# Designing a minibinder against BtgA

Target, BtgA: MAITTISVDTETAAKLDRLAKANKVAKKEYISYALNYFEKYGINPVKHESPAQEMQTLIKRVNQIVAFIRKQEQEVLHPLCEATTVTNAKIENALPDLLTVKRFEGFMDALDESMKWQEQKWDEREKRLEIMYERLSKLFEILEQFEQ

Starting binder: GRTRELLRLFLALRRLDREMRRIHRRLNRATMAFLAAAKAFRKETGGEDHDEGKKKIFPFAFAFFLATQAELQRDMVEVERRRREVLEEIEDAL

Backbone model:
């Protein structure tokens, strides 16, 4: 096992000594634990902000997801629910049309087209929301660490 | 705490979104069954228009489908209401 040395200023050395003592480990062990922690969780201490700022950033991301949910309601969910209501009304009003060949075939084609469109849009919504929920789960794993 | 409550609420929202999809899948299947029954009914009548005295309202399949559709629509409205409440709780907790 190769051993190397590094030079640090006295302030940094004092911080290391305090942290190692507080946690009852050797200075070299504390350094190893800290580096493993950063590597394990993908944290870059050079570019990362304080834990409080990271929490605010994560909460901001959750708020952006809620805004996405609200926008998706207006642009996708509500139109889909309206399409279902219109489809139901068209079926209820189809009785006279079911008695003629032309209107029967037109009604059936329109209904089939509408249901295909609705299924496609529900599938697209489901896929986008599952990606969102997976991202939310990861964010909450991180947020729980800050509440420890 | 706050994070745990928000997670619980988002998991509830996810379950409600999945329920809405399931309700619509059931509606789609019922609609496809209705389309098949309507085709079979039309074939049995020979594809010709009925005279006015025989414009009878639908076979049993049509009445059954309308009842099923109404039930699923009521289910969807209720899930939408519960979803809205959960989302409002999320916004209040943030």
């Amino acid at each position: 096992m190769a051993i190397t040395t590094i030079s640090v200023d006295t302030e940094t050395a004092a911080k290391l000594d305090r942290l190692a003592k507080a946690n009852k480990v050797a200075k070299k062990e504390y350094i190893s634990y800290a580096l493993n922690y950063f590597e394990k969780y993908g944290i870059n201490p050079v570019k990362h902000e304080s834990p409080a700022q990271e929490m605010q950033t994560l909460i901001k991301r959750v708020n952006q997801i809620v805004a996405f949910i609200r926008k998706q309601e207006q642009e996708v969910l509500h139109p889909l629910c309206e399409a279902t209501t219109v489809t139901n009304a068209k079926i209820e009003n189809a009785l006279p049309d079911l008695l003629t060949v032309k209107r029967f075939e037109g009604f059936m084609d329109a209904l089939d087209e509408s249901m295909k469109w609705q299924e496609q849009k529900w599938d697209e919504r489901e896929k986008r929301l599952e990606i969102m929920y997976e991202r939310l789960s990861k964010l909450f794993e991180i947020l729980e660490q800050f509440e420890q | 705490g706050r994070t745990r409550e928000l997670l619980r609420l988002f998991l509830a929202l996810r379950r409600l979104d999945r329920e809405m999809r399931r309700i619509h899948r059931r509606l789609n299947r019922a609609t496809m069954a209705f389309l098949a029954a309507a085709k079979a009914f039309r074939k049995e009548t020979g594809g010709e228009d009925h005279d006015e005295g025989k414009k009878k309202i639908f076979p049993f399949a049509f009445a059954f489908f309308l009842a099923t559709q109404a039930e699923l629509q009521r289910d969807m409205v209720e899930v939408e209401r519960r979803r809205r409440e959960v989302l409002e709780e999320i916004e209040d907790a943030l």

All structures and effects described here are computed predictions, plausible but not verified by experiment.

## 1. R14Y and E80K

With R14Y and E80K, predicted affinity falls below that of the starting parent. The binder's Arg14 forms a salt bridge with target Glu130 and a backbone hydrogen bond with target Tyr133. Tyrosine still leans against Tyr133 but makes neither bond. Binder position 80 touches target Cys81 either way, so losing the arginine is the likelier cause.

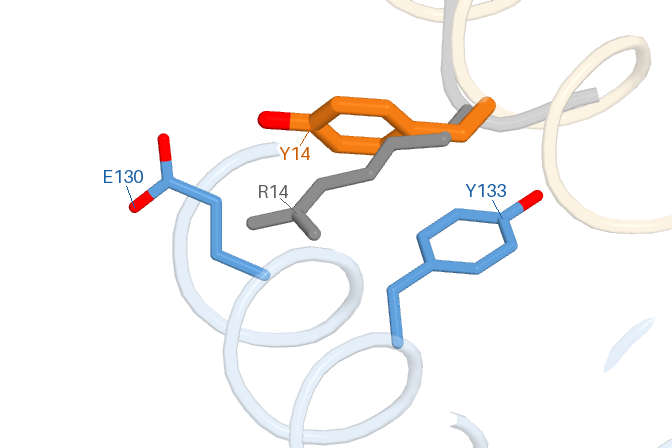
R14Y beside target Glu130 and Tyr133, with the old side chain gray, the new one orange and target residues blue. Each close-up shows one of several predicted models, with close polar atoms joined by dashes; the text counts only contacts that most of the models share.

## 2. L13H and D17T

The L13H and D17T mutant scores below the parent. In the binder's first helix, His13 adds a hydrogen bond to target Tyr133, which leucine only grazes. Thr17 preserves Asp17's bond to that tyrosine but gives up the salt bridge to target Arg125 and the contact with Leu129, which may outweigh the gain.

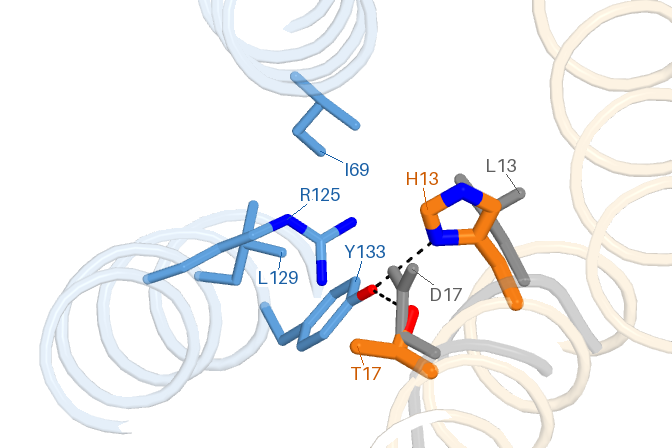
L13H and D17T with target Ile69, Arg125, Leu129 and Tyr133.

## 3. H24F and K55L

Combining H24F with K55L increases predicted affinity. Binder Phe24 loses histidine's hydrogen bonds to target Gln118 and Glu119, yet stays against both and Trp122 while also reaching Met115. In the binder's second helix, Leu55 touches target Leu98 as well as Leu99. Both plausibly bury more nonpolar surface, though their contributions cannot be separated. This mutant becomes the parent.

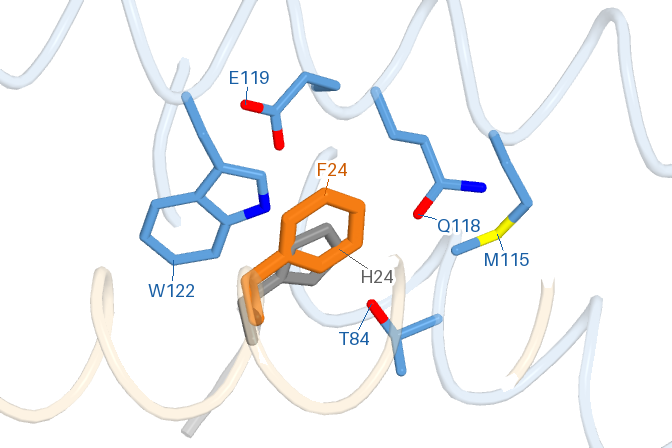
H24F among target Thr84, Met115, Gln118, Glu119 and Trp122.

## 4. L55F and E80R

L55F with E80R leaves predicted affinity about the same, so the parent stays. Binder Phe55 loses leucine's contacts with target Leu98 and Leu99, while binder Arg80 settles against target Cys81, which glutamate only brushes. The effects may cancel, or both may be small.

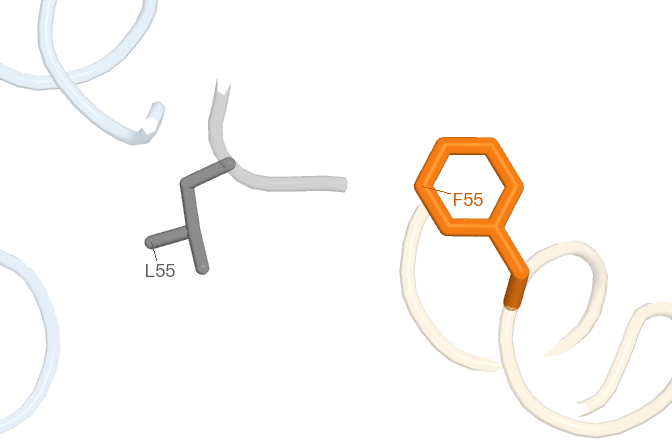
L55F, with the old binder laid onto the new pose and no target residue near enough to draw.

## 5. A38L and R83L

Predicted affinity drops sharply with A38L and R83L. Binder Ala38 fits against target Phe104 and Met108, whereas the larger leucine keeps only Phe104, perhaps for lack of room. Replacing binder Arg83 removes a like charge near target Arg125, but also a salt bridge to target Glu73. Either mutation could be responsible.

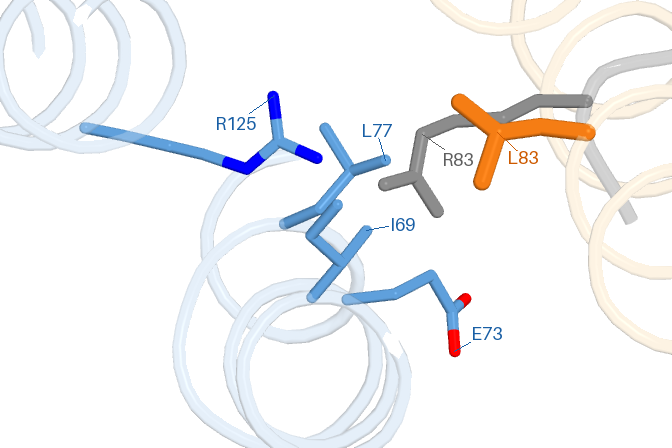
R83L near target Ile69, Glu73, Leu77 and Arg125.

## 6. R14L and L87M

The mutant carrying R14L and L87M scores far below the parent. Binder Leu14 still touches target Tyr133 but cannot replace arginine's salt bridges, here to target Glu130 and Glu134. Binder Met87 retains target Ile69 and Arg70 and adds Glu73. The lost charge pairing looks the more likely cause, although methionine may contribute.

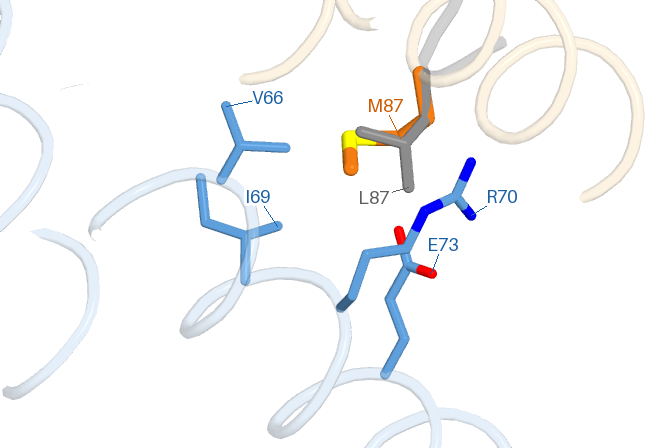
L87M alongside target Val66, Ile69, Arg70 and Glu73.

## 7. R14K and N28M

R14K plus N28M lowers predicted affinity. Although positive, binder Lys14 bridges to neither Glu130 nor Glu134 on the target, suggesting that arginine's reach and broad guanidinium group matter beyond charge. Binder Met28 keeps asparagine's contact with target Met115 and adds Glu119, while binder Arg21 loses its salt bridge to that glutamate.

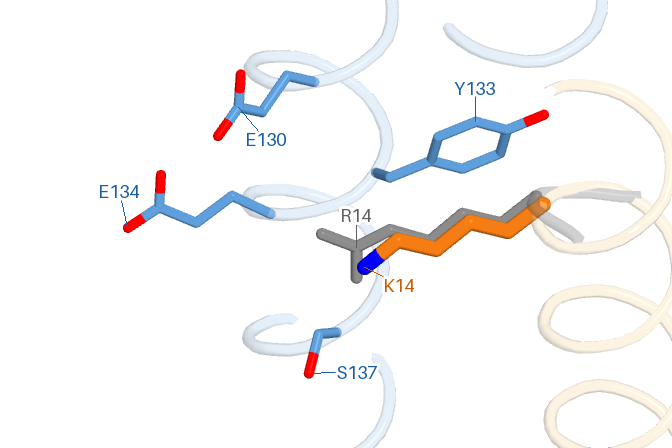
R14K with target Glu130, Tyr133, Glu134 and Ser137.

## 8. M20I and R21N

With M20I and R21N, predicted affinity is much lower. Binder Arg21 lies against target Trp122 and pairs with an acidic cluster of Glu119, Asp123 and Glu126. The short, neutral asparagine hydrogen-bonds to target Arg125 but forfeits those salt bridges. Binder Ile20 also loses methionine's contact with target Leu77, so both charge and packing may suffer.

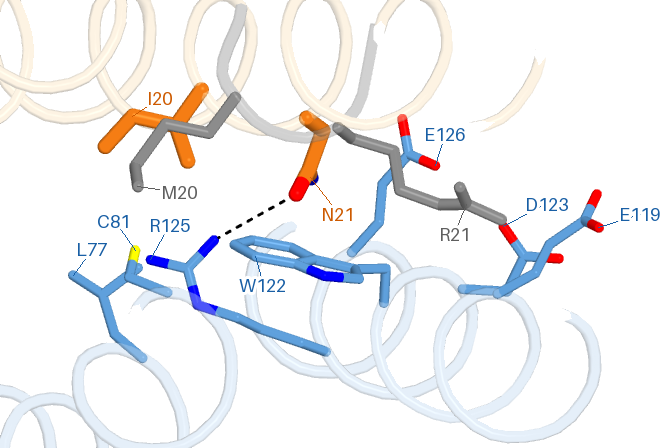
M20I and R21N amid target Leu77, Glu119, Trp122, Asp123, Arg125 and Glu126.

## 9. D17F and E80R

Pairing D17F with E80R decreases predicted affinity. Binder Phe17 spreads over more of the target, including Gln72 and Trp122, but sacrifices aspartate's bonds to Arg125 and Tyr133. Binder Arg80 gains a salt bridge to target Glu73 and a hydrogen bond to His78. Since E80R also appears in the neutral fourth mutant, suspicion falls on losing Asp17.

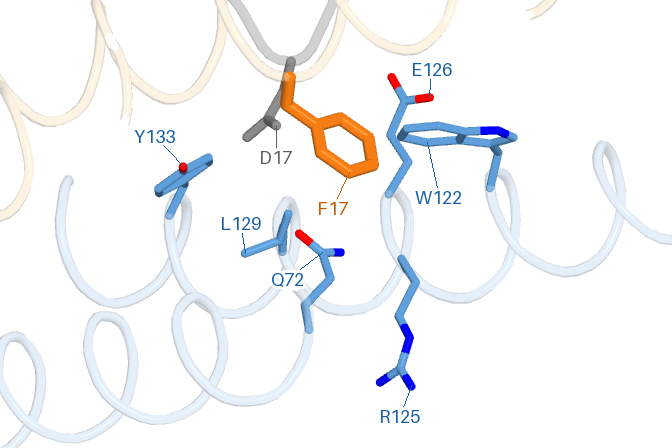
D17F surrounded by target Gln72, Trp122, Arg125, Glu126, Leu129 and Tyr133.

## 10. R21D and L55K

R21D and L55K together bring a large decrease in predicted affinity. Binder Asp21 puts a negative charge beside target Glu126, probably turning arginine's attraction into repulsion. Returning binder position 55 to lysine loses target Leu98 and Leu99, but the fourth mutant loses those too at no net cost, which points toward the charge reversal.

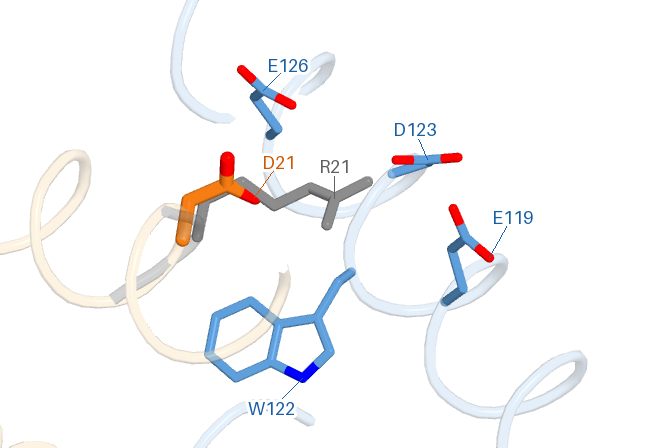
R21D facing target Glu119, Trp122, Asp123 and Glu126.

## 11. T3I and H50F

The T3I and H50F mutant scores above the parent. Binder Ile3 gives up threonine's side-chain hydrogen bond to target Glu147 but keeps the backbone one, and adds target Met55 to its nonpolar neighbors Phe140 and Leu143. In the binder's loop, Phe50 reaches target Leu99, where histidine has no stable partner. Either hydrophobic gain could explain the result, and both mutations pass into the new parent.

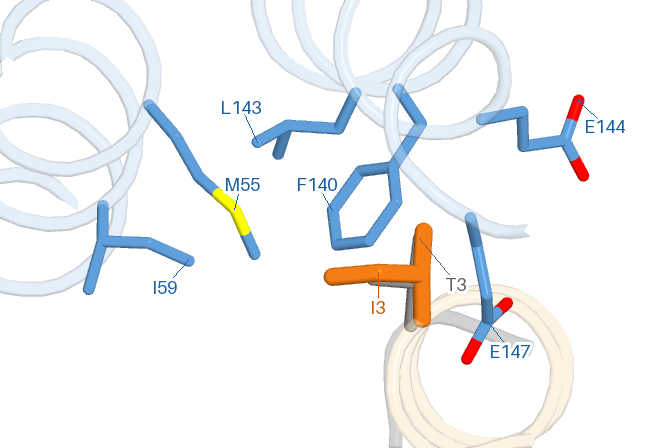
T3I near target Met55, Ile59, Phe140, Leu143, Glu144 and Glu147.

## 12. R42K and L94S

Predicted affinity is lower with R42K and L94S. Binder Lys42 preserves arginine's contact with target Phe104 and its salt bridge to Glu105. At the binder's C terminus, Ser94 trades leucine's nonpolar contact with target Val62 for a hydrogen bond to Asn63. That may be a poor exchange, since water competes for such bonds.

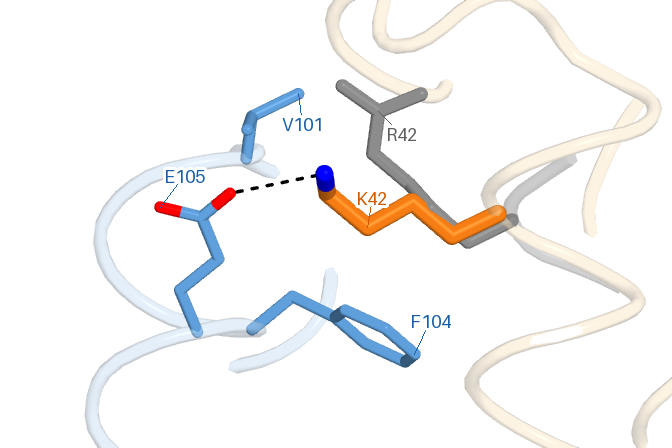
R42K beside target Val101, Phe104 and Glu105.

## 13. R21K and F62I

Introducing R21K and F62I decreases predicted affinity. Binder Lys21 still engages the target's acidic cluster, keeping Glu126 and swapping Glu119 for Asp123. Binder Phe62 spans target Ile91, Leu95 and Leu98, whereas isoleucine reaches only Leu95. The reduced hydrophobic coverage seems the better explanation, though neither mutation is tested alone.

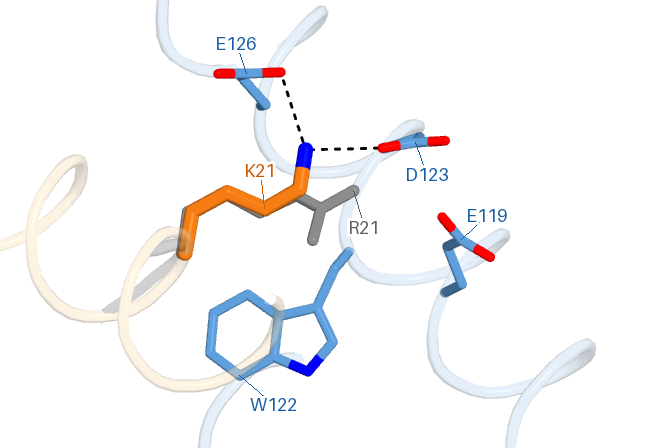
R21K with target Glu119, Trp122, Asp123 and Glu126.

## 14. N28S and R42N

This mutant, N28S with R42N, scores below the parent. Binder Ser28 hardly reaches target Met115, against which asparagine rests. Binder Asn42 loses target Phe104 and makes a hydrogen bond to Glu105 in place of the salt bridge. Both side chains may simply be too short, and the missing charge could add to the cost.

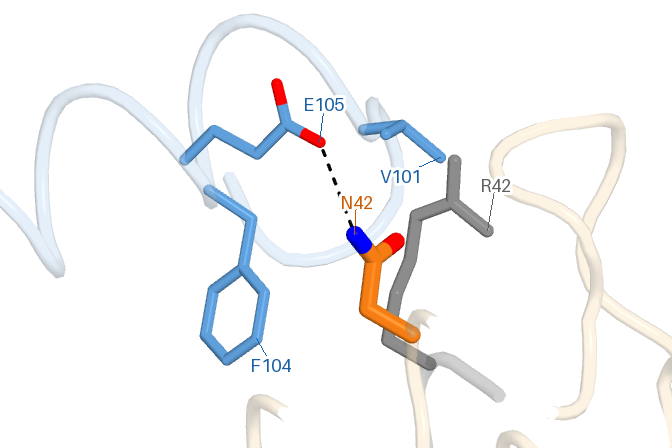
R42N next to target Val101, Phe104 and Glu105.

## 15. I3N and L94N

I3N and L94N give a lower predicted affinity. Binder Asn3 hydrogen-bonds to target Glu147 but lets go of Met55, Leu143 and Glu144. Binder Asn94 stays against target Val62 and adds hydrogen bonds to Asn63 and the Ile59 backbone. The new polar bonds apparently do not make up for removing hydrophobic side chains from both ends.

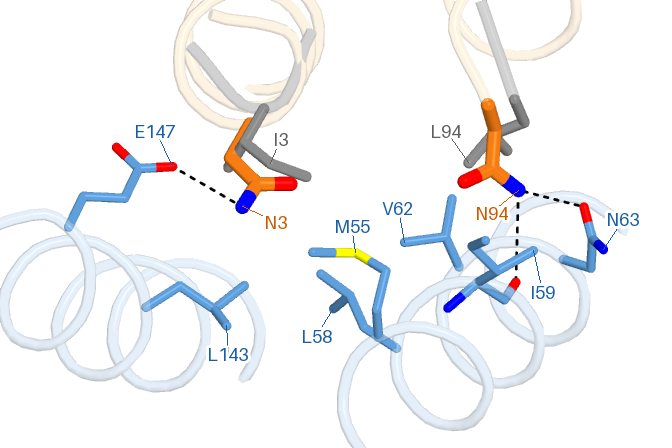
I3N and L94N among target Met55, Ile59, Val62, Asn63, Leu143 and Glu147.

## 16. N28L and I90L

With N28L and I90L, predicted affinity decreases. Binder Leu28 keeps target Met115 and adds Glu119, while binder position 90 only skims target Val66 either way. These local contacts do not explain the decline, although binder Ile3, some way off, loses touch with target Phe140.

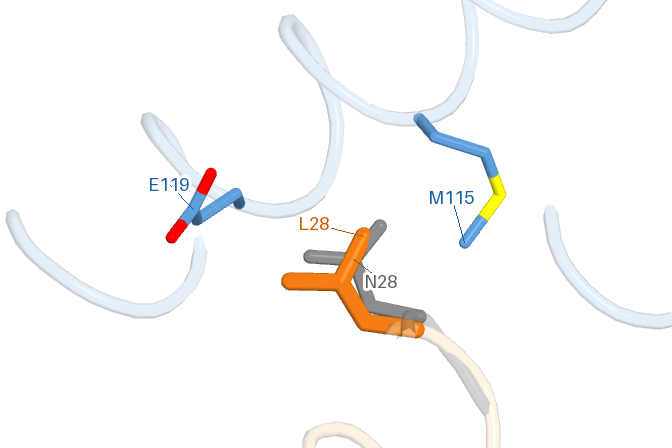
N28L beside target Met115 and Glu119.

## The resulting design

The best design is mutant 11, carrying T3I, H24F, H50F and K55L. Its predicted affinity is far higher than the starting binder's, and its interface is modelled with confidence.

Final binder: GRIRELLRLFLALRRLDREMRRIFRRLNRATMAFLAAAKAFRKETGGEDFDEGKLKIFPFAFAFFLATQAELQRDMVEVERRRREVLEEIEDAL

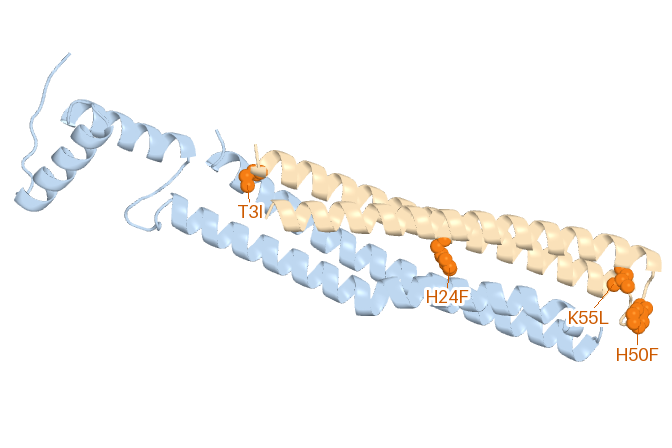
The final complex, with the target pale blue, the binder pale orange and side chains that differ from the start as orange spheres.

## What BtgA wants from a binder

Because the mutations come in pairs, preferences at single positions are inferences. Along the binder's first helix, the predictions favor matched charges: Arg14 for target Glu130 and Glu134, Asp17 for target Arg125 and Tyr133, and a long positive side chain, preferably arginine, at binder position 21 for the acidic cluster around target Glu126. Binder position 42 appears to suit a long positive residue facing target Glu105.

Around these, the predictions favor hydrophobic coverage. Binder Ile3 meets target Met55, Phe140 and Leu143; binder Phe24 meets target Met115 and Trp122; and binder Phe50 and Phe62 cover the target's stretch from Ile91 to Leu99. Binder Met20, Ala38, Arg83, Leu87 and Leu94 are worth keeping. The case for binder Leu55 is weaker, as it has no steady contact in the final model.

The predictions disfavor removing or reversing the first helix's paired charges, putting polar residues at binder positions 3 and 94, and shrinking Phe62. None of the mutants replacing binder Asn28 improves on its parent. Extra contacts alone are a poor guide, particularly when they come at the price of a salt bridge.